# Small, charged, aromatic: fitting a minibinder to SoxS

Our target today is SoxS from Hyphomicrobiales, a protein associated with bacterial sulfur oxidation; the chain shown may be a single domain of it. The binder is a 63-residue minibinder. All the mutations we discuss are in the binder, never in the target.

Target, SoxS: MFHSRSCPWCAAWDRDIGPVYGKTPEGRLLTLRRVDADRSTDGGVRLSRPVDVTPTFVIVACGREVGRITGYPGEDHFWGLLGIEIERLRTTLATKC

Binder, starting design: SNYEFTEEGIELFLRAAKELHRRKGVPISERMVYTQYHKYLQQNGPVESVEDAYEFLERKYAQ

Computed backbone of the complex, before any changes:
Amino acid sequence: MFHSRSCPWCAAWDRDIGPVYGKTPEGRLLTLRRVDADRSTDGGVRLSRPVDVTPTFVIVACGREVGRITGYPGEDHFWGLLGIEIERLRTTLATKC
Amino acid sequence: SNYEFTEEGIELFLRAAKELHRRKGVPISERMVYTQYHKYLQQNGPVESVEDAYEFLERKYAQ
């Protein structure tokens, strides 16, 4: 998760999803790492394109971006988008580096 | 307000979700249990009974 200090949608995600994320099957599969977008442009990840919106959720395999959710569309839509990305990436996420 | 998840609270919500599925055929998942328990805690504080958890889930998923 790329975030910034003055980011209302980041705060909304932290309220709605943050406390529960690590307890869900999705959160156990894709461990959350936070990147301060004001201090790092890529968070040590080979990005497919720059991160220019916060929050942005980059899905990483083998140190590179394999998927992305840009922005926070609300709780139910976020889980929907994440589920679609997990299904699309299932083989990629199972592949060893 | 926020508060800590407890084993008792999760168990009450898991039991409620299973009962909702049994009575009304509503599909249930682990994510649903955790996310709805979190929402309940934000709105109401600690869950005290399976019945309270059931009513909360029923309102959202079974109308």

The site lies mostly on target helices. Arg15, Asp16, Ile17, Pro19, Val20 and Lys23 form one stretch, Thr24 sits in a loop, and Pro25, Glu26 and Arg28 follow. Glu75, Asp76 and Trp79 come from further along the chain. So the surface mixes greasy patches, an exposed aromatic ring, and both signs of charge, with acidic residues prominent around Trp79.

A structure prediction model supplies every structure here, and its scoring of the interface supplies every effect on binding; nothing was measured at the bench. For the starting design, the model finds no placement on the target that it trusts. At each step, one mutation is made in the current lead and compared with it.

## Step 1: p.His38Phe

We begin on the binder's second helix, at His38. With no trusted placement for the starting design, we cannot assign this histidine any target contact. The mutation swaps a polar ring that can hydrogen-bond for a purely hydrophobic one.

By the score, the two are level, and the starting design stays the current lead. Phe38 is modelled against target Pro19 and Val20, a sensible greasy neighborhood for it. That contact alone brings no predicted gain.

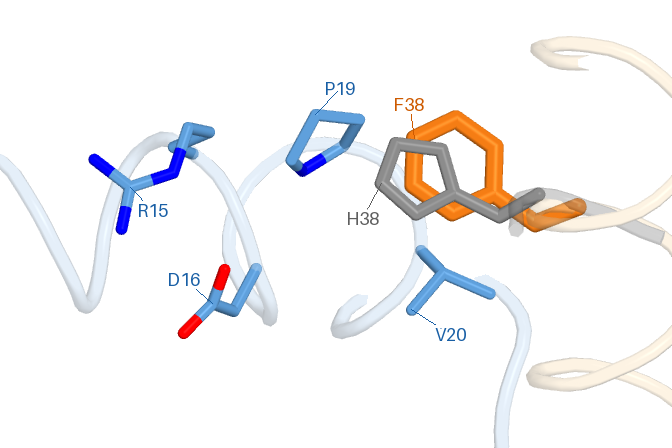
p.His38Phe, with the old side chain in gray, the new one in orange and target residues Arg15, Asp16, Pro19 and Val20 in blue. Each close-up shows one of several predicted models, with close polar atoms joined by dashes; the text follows the consensus of the predictions, so the two can differ.

## Step 2: p.Arg31Ile

Next comes Arg31, on the same helix. It too has no reliable contact to describe. Isoleucine removes the positive charge and puts a branched, hydrophobic side chain in its place.

The variant is inferior by the score, so Arg31 remains. The model still offers no dependable placement, and the contacts cannot tell us why the ranking falls.

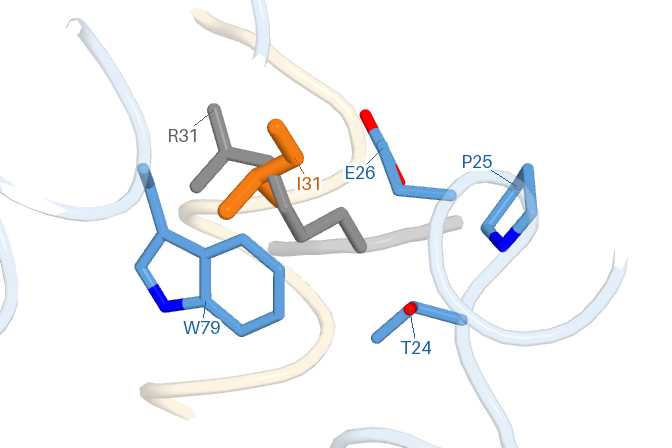
p.Arg31Ile, shown with target residues Thr24, Pro25, Glu26 and Trp79.

## Step 3: p.Gln42Glu

Gln42 lies toward the end of helix 2, again without a trusted contact. Glutamate is nearly the same size as glutamine but carries a negative charge.

This one underperforms the current lead in silico, and Gln42 is kept. Glu42 gains no trustworthy contact either, so the cause stays open.

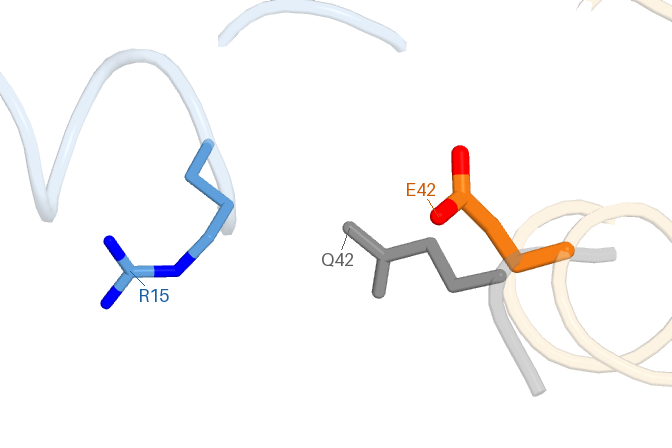
p.Gln42Glu, shown with target residue Arg15.

## Step 4: p.Arg31Ser

We return to position 31, still arginine in the current lead and still without a reliable contact. This time the replacement is serine, which is small, polar and uncharged.

The serine variant outperforms the lead in silico by a wide margin and becomes the new current lead. The model now places Ser31 against target Thr24 and Trp79, with a hydrogen bond to target Glu26. A plausible reading is that a small side chain lets the helix sit close to the target here, where the long arginine did not.

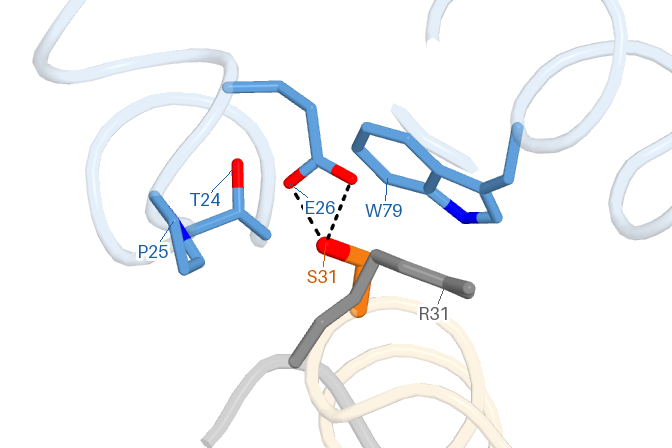
p.Arg31Ser, shown with target residues Thr24, Pro25, Glu26 and Trp79.

## Step 5: p.Tyr34Phe

With a lead that has a placement, we can look at real neighbors. Tyr34, on helix 2, lies against target Val20, Lys23 and Thr24. Phenylalanine keeps the ring and drops only the hydroxyl group.

The result is inferior by the score, and Tyr34 stays. Yet Phe34 touches the same three target residues. No hydrogen bond from the tyrosine is listed, so the contacts do not account for the loss.

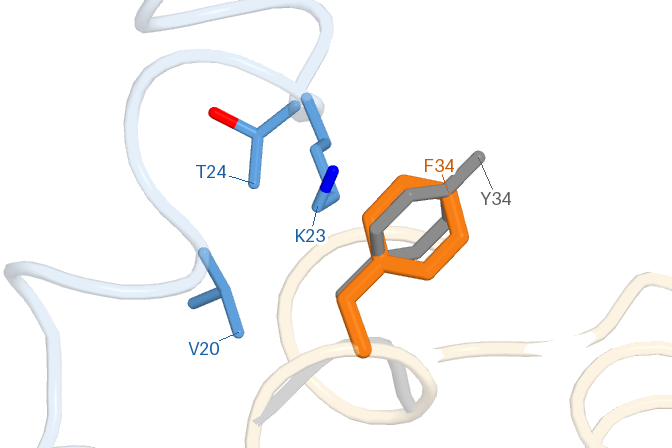
p.Tyr34Phe, shown with target residues Val20, Lys23 and Thr24.

## Step 6: p.Met32Lys

Beside Ser31 sits Met32, which makes only marginal contact with target Asp76 and Trp79. Lysine is similarly long and flexible, but it ends in a positive charge.

The lysine variant is superior by the score and is carried forward as the current lead. Lys32 now rests firmly against both Asp76 and Trp79. The likely reason is charge: a positive side chain suits the neighborhood of an aspartate better than a neutral one does.

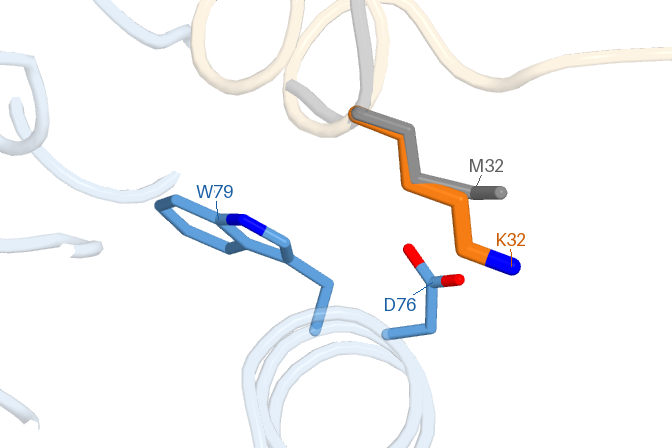
p.Met32Lys, shown with target residues Asp76 and Trp79.

## Step 7: p.Lys60Met

Now to the third helix. Lys60 forms salt bridges with target Glu75 and Asp76. Methionine preserves much of the length and removes the charge, roughly the reverse of the previous swap.

Here the variant underperforms by a wide margin in silico, and Lys60 is retained. Met60 holds no steady contact with the target, and the hydrogen bond from binder Gln36 to target Glu75 disappears as well. Losing the positive charge opposite two acidic residues probably explains much of this.

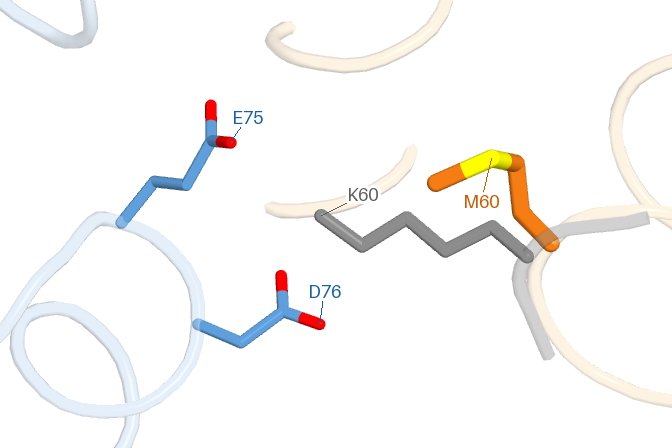
p.Lys60Met, shown with target residues Glu75 and Asp76.

## Step 8: p.Ser31Val

Back to Ser31, which touches target Thr24 and Trp79 and hydrogen-bonds to Glu26. Valine is only modestly bigger, but it is branched and cannot make that hydrogen bond.

By the score, it is far inferior, and serine stays in the lead. The model no longer commits to a placement, so there are no new contacts to read. The extra bulk, the lost polarity, or both could be to blame; this step alone cannot separate them.

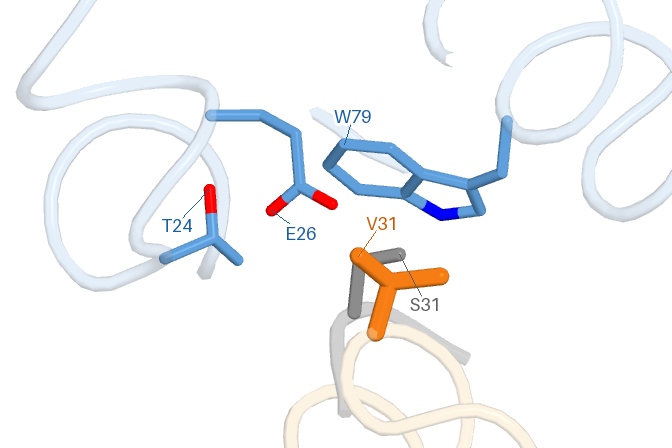
p.Ser31Val, shown with target residues Thr24, Glu26 and Trp79.

## Step 9: p.Thr35Leu

One turn along the helix from Ser31 is Thr35. It sits against target Glu75 and hydrogen-bonds to target Trp79. Leucine is larger and entirely hydrophobic.

The leucine variant falls far behind the current lead in silico, so Thr35 remains. Again the trusted placement is gone. Leucine cannot replace threonine's hydrogen bond, and a greasy side chain is probably a poor neighbor for charged Glu75.

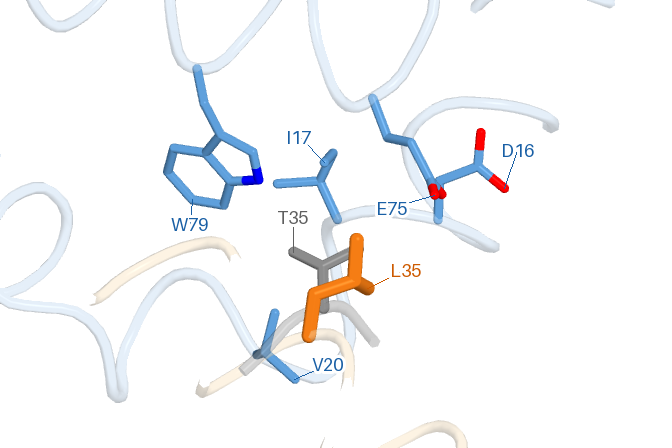
p.Thr35Leu, shown with target residues Asp16, Ile17, Val20, Glu75 and Trp79.

## Step 10: p.Lys32Tyr

Lys32 entered the lead earlier and contacts target Asp76 and Trp79. Tyrosine might be expected to enjoy the company of a tryptophan, but it gives up the positive charge.

The outcome is far inferior by the score, and Lys32 is kept. The model finds no placement it can stand behind for the tyrosine variant. The missing charge near Asp76 is a reasonable suspect, though the tyrosine's bulky ring may matter too.

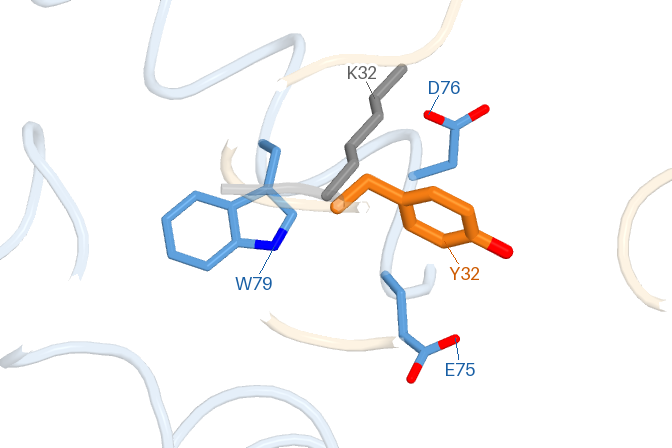
p.Lys32Tyr, shown with target residues Glu75, Asp76 and Trp79.

## Step 11: p.Thr35Asp

At Thr35 once more, the contacts in the lead are unchanged: target Glu75 alongside, and a hydrogen bond to Trp79. Aspartate is close to threonine in size and is polar, but negatively charged.

This mutation underperforms by a large margin in silico, and the threonine survives. No reliable placement remains. The probable reason is repulsion, since the new negative charge would face target Glu75.

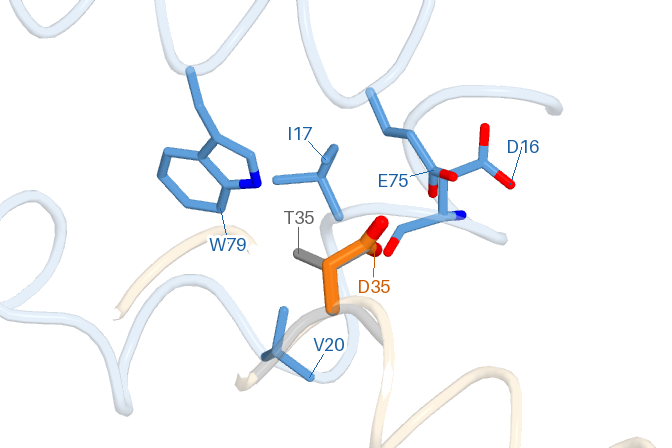
p.Thr35Asp, laid onto the earlier design's pose and shown with target residues Asp16, Ile17, Val20, Glu75 and Trp79.

## Step 12: p.Ser31Met

Position 31 gets a longer candidate. Ser31 still touches Thr24 and Trp79 on the target and hydrogen-bonds to Glu26. Methionine is unbranched and flexible, but much larger.

It ranks far below the current lead by the score, so serine holds its place. Once more the confident placement is lost. Like valine, methionine is both bigger and less polar than serine, so size remains a good suspect but not an isolated one.

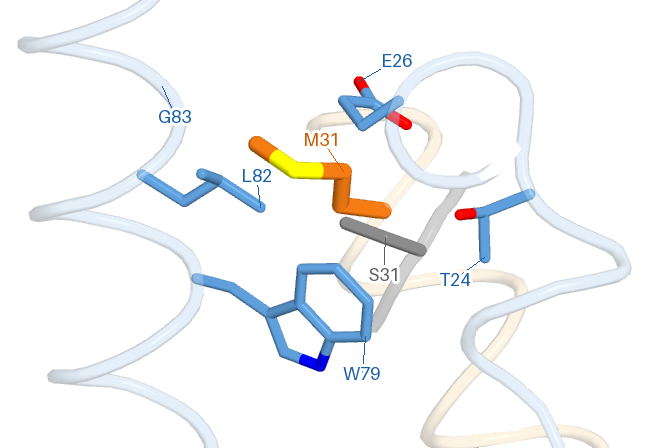
p.Ser31Met, shown with target residues Thr24, Glu26, Trp79, Leu82 and Gly83.

## Step 13: p.Tyr34Trp

Tyr34 still lies against target Val20, Lys23 and Thr24. Tryptophan offers a larger aromatic surface than tyrosine.

The tryptophan variant is superior in silico and becomes the current lead. Trp34 keeps the same three neighbors. Elsewhere, binder Phe5 gives up its contact with Lys23 and takes up one with target Pro19. The broader ring may cover this patch better, which would also fit the weaker result for the smaller phenylalanine.

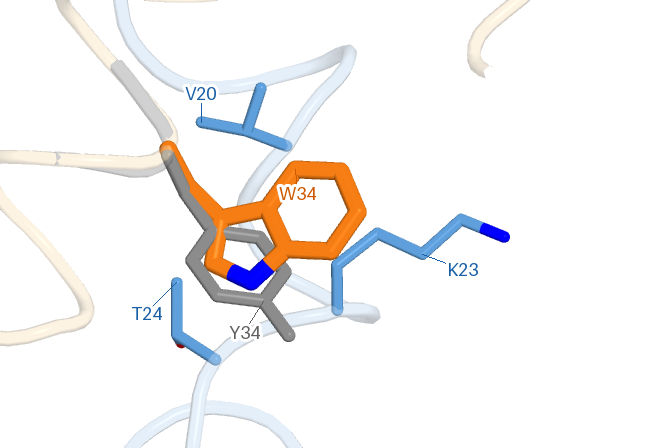
p.Tyr34Trp, shown with target residues Val20, Lys23 and Thr24.

## Step 14: p.Ser31Ala

This mutation helps take serine apart. Ser31 contacts target Thr24 and Trp79 and hydrogen-bonds to Glu26; alanine is just as compact but has no hydroxyl group.

The two designs are on a par by the score, and the serine version stays the current lead. Ala31 retains the contacts with Thr24 and Trp79 and loses the hydrogen bond. That suggests small size matters more here than the bond to Glu26.

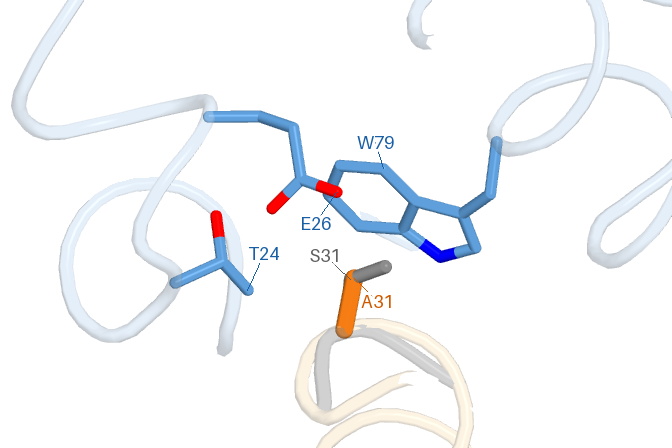
p.Ser31Ala, shown with target residues Thr24, Glu26 and Trp79.

## Step 15: p.Lys32Glu

Lys32 sits against target Asp76 and Trp79. Glutamate reverses its charge.

The variant is inferior by the score, and lysine remains. Glu32 ends up near Asp76, negative beside negative, and binder Tyr61 loses both its hydrogen bond to Asp76 and its packing there. Charge repulsion is the natural inference.

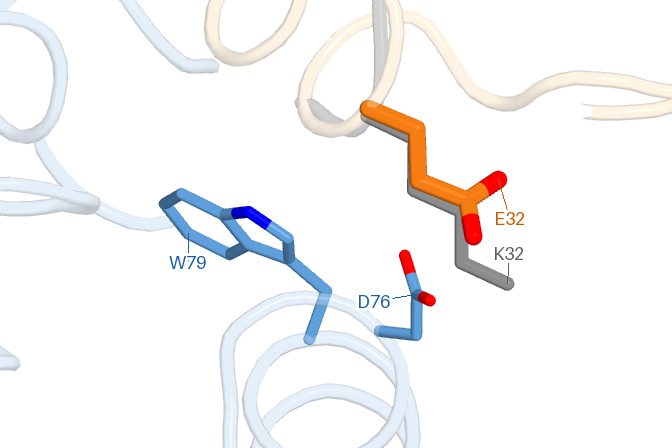
p.Lys32Glu, shown with target residues Asp76 and Trp79.

## Step 16: p.Glu30Leu

Glu30, near the start of helix 2, rests against target Pro25. Leucine seems a natural partner for a proline, at the price of a negative charge.

It underperforms the current lead in silico, so Glu30 is kept. Leu30 still touches Pro25, while neighboring Lys32 loses its contact with target Trp79. That disturbance may contribute, but the contacts do not show what causes it.

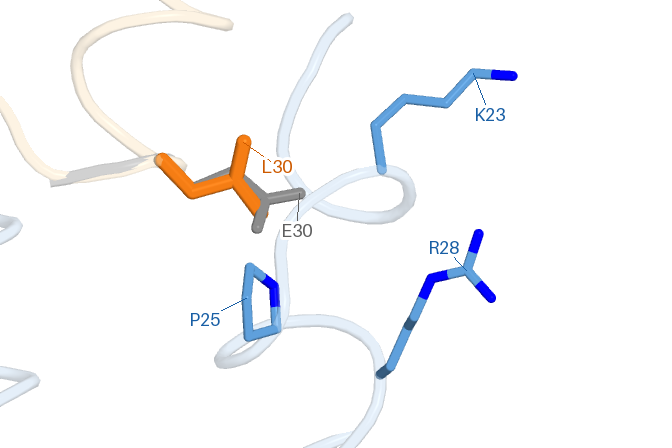
p.Glu30Leu, shown with target residues Lys23, Pro25 and Arg28.

## Step 17: p.Tyr61Trp

Tyr61, near the binder's end on helix 3, both hydrogen-bonds to target Asp76 and lies against it. Tryptophan enlarges the ring but loses the hydroxyl group.

Here the larger aromatic is inferior by the score, and Tyr61 stays. Trp61 makes only slight contact with Asp76, and the hydrogen bond from the His38 side chain to the backbone of target Arg15 is lost too. The missing polar contact with Asp76 is a likely part of the cause.

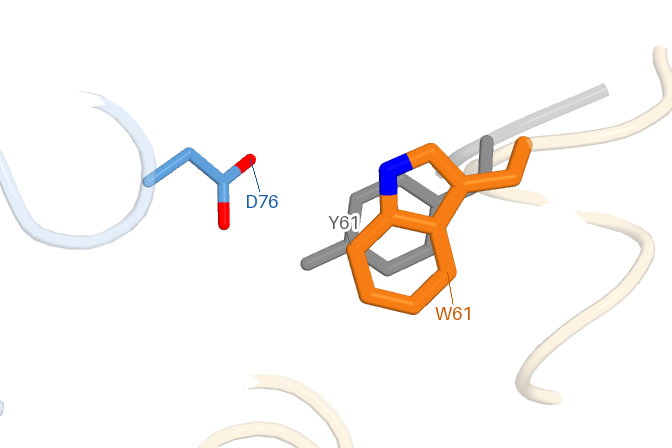
p.Tyr61Trp, shown with target residue Asp76.

## Step 18: p.Ser31Glu

Ser31 keeps its familiar partners: target Thr24, Trp79 and, through a hydrogen bond, Glu26. Glutamate is polar, but longer and negatively charged.

The variant is far inferior in silico, and serine stays. The model has no dependable placement for it. Added length and a negative charge facing Glu26 both argue against glutamate here.

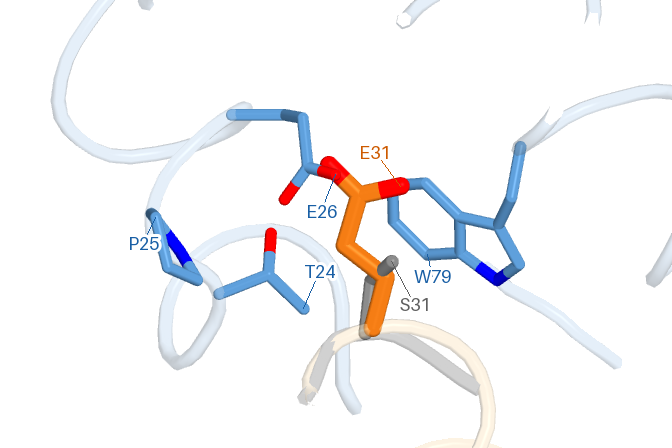
p.Ser31Glu, laid onto the earlier design's pose and shown with target residues Thr24, Pro25, Glu26 and Trp79.

## Step 19: p.Glu30Asn

Finally, Glu30 again, resting against target Pro25. Asparagine stays polar but is shorter and uncharged.

It underperforms in silico, and Glu30 is retained. Asn30 still reaches Pro25, and binder His38 even gains a contact with target Asp16. Both replacements tried here lose the negative charge, which may be what counts, although no charged partner appears among the contacts.

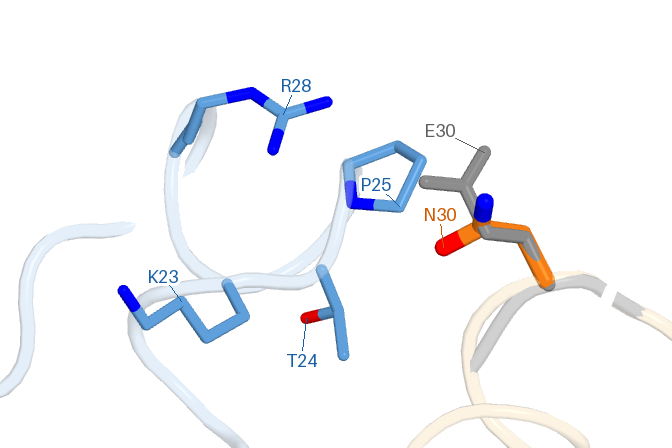
p.Glu30Asn, shown with target residues Lys23, Thr24, Pro25 and Arg28.

## The final lead: p.Arg31Ser + p.Met32Lys + p.Tyr34Trp

The best design overall carries three mutations, all on helix 2.

Final design: SNYEFTEEGIELFLRAAKELHRRKGVPISESKVWTQYHKYLQQNGPVESVEDAYEFLERKYAQ

It is far superior to the starting design by the score, and the model is now confident of its placement.

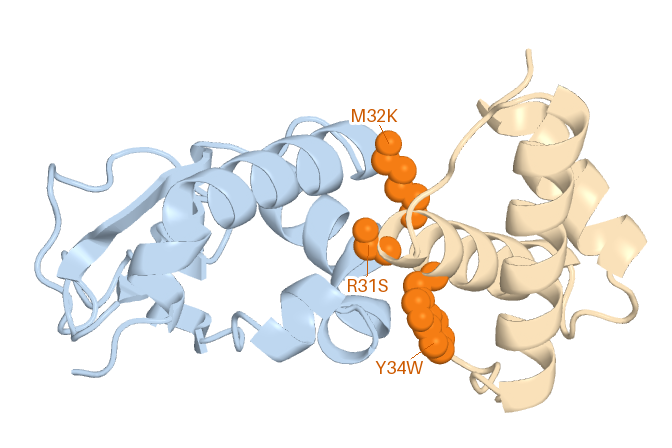
The whole final complex, with the target in pale blue, the binder in pale orange and the side chains that differ from the start as orange spheres.

## What this target wants from a binder

The predictions favor a helix that comes close to the target, with a small residue at position 31. Serine and alanine rank alike there, while arginine, isoleucine, valine, methionine and glutamate all do worse.

Around target Glu75 and Asp76, they favor positive charge. Lys32 outranks methionine, tyrosine and glutamate, and Lys60 far outranks methionine. Lys39, never varied, also forms a salt bridge with Glu75 in the final model. Thr35 is best left as a small polar residue, since leucine and aspartate both fail badly in the model. Tyr61 seems to earn its place through its contact with Asp76.

Against Val20, Lys23 and Thr24, a broad aromatic is favored at position 34: tryptophan ranks above tyrosine, and tyrosine above phenylalanine. Nearby, Phe5 covers Pro19 and Val20, and His38 adds contacts with the same pair plus the Arg15 backbone. Phe5 was never tested, and His38 only before there was a trusted placement, so those roles are less certain. Glutamate is preferred at position 30, for reasons the contacts leave unclear.

What to avoid, then, is bulk at position 31, negative charge facing the acidic residues, and the loss of the lysines that answer them.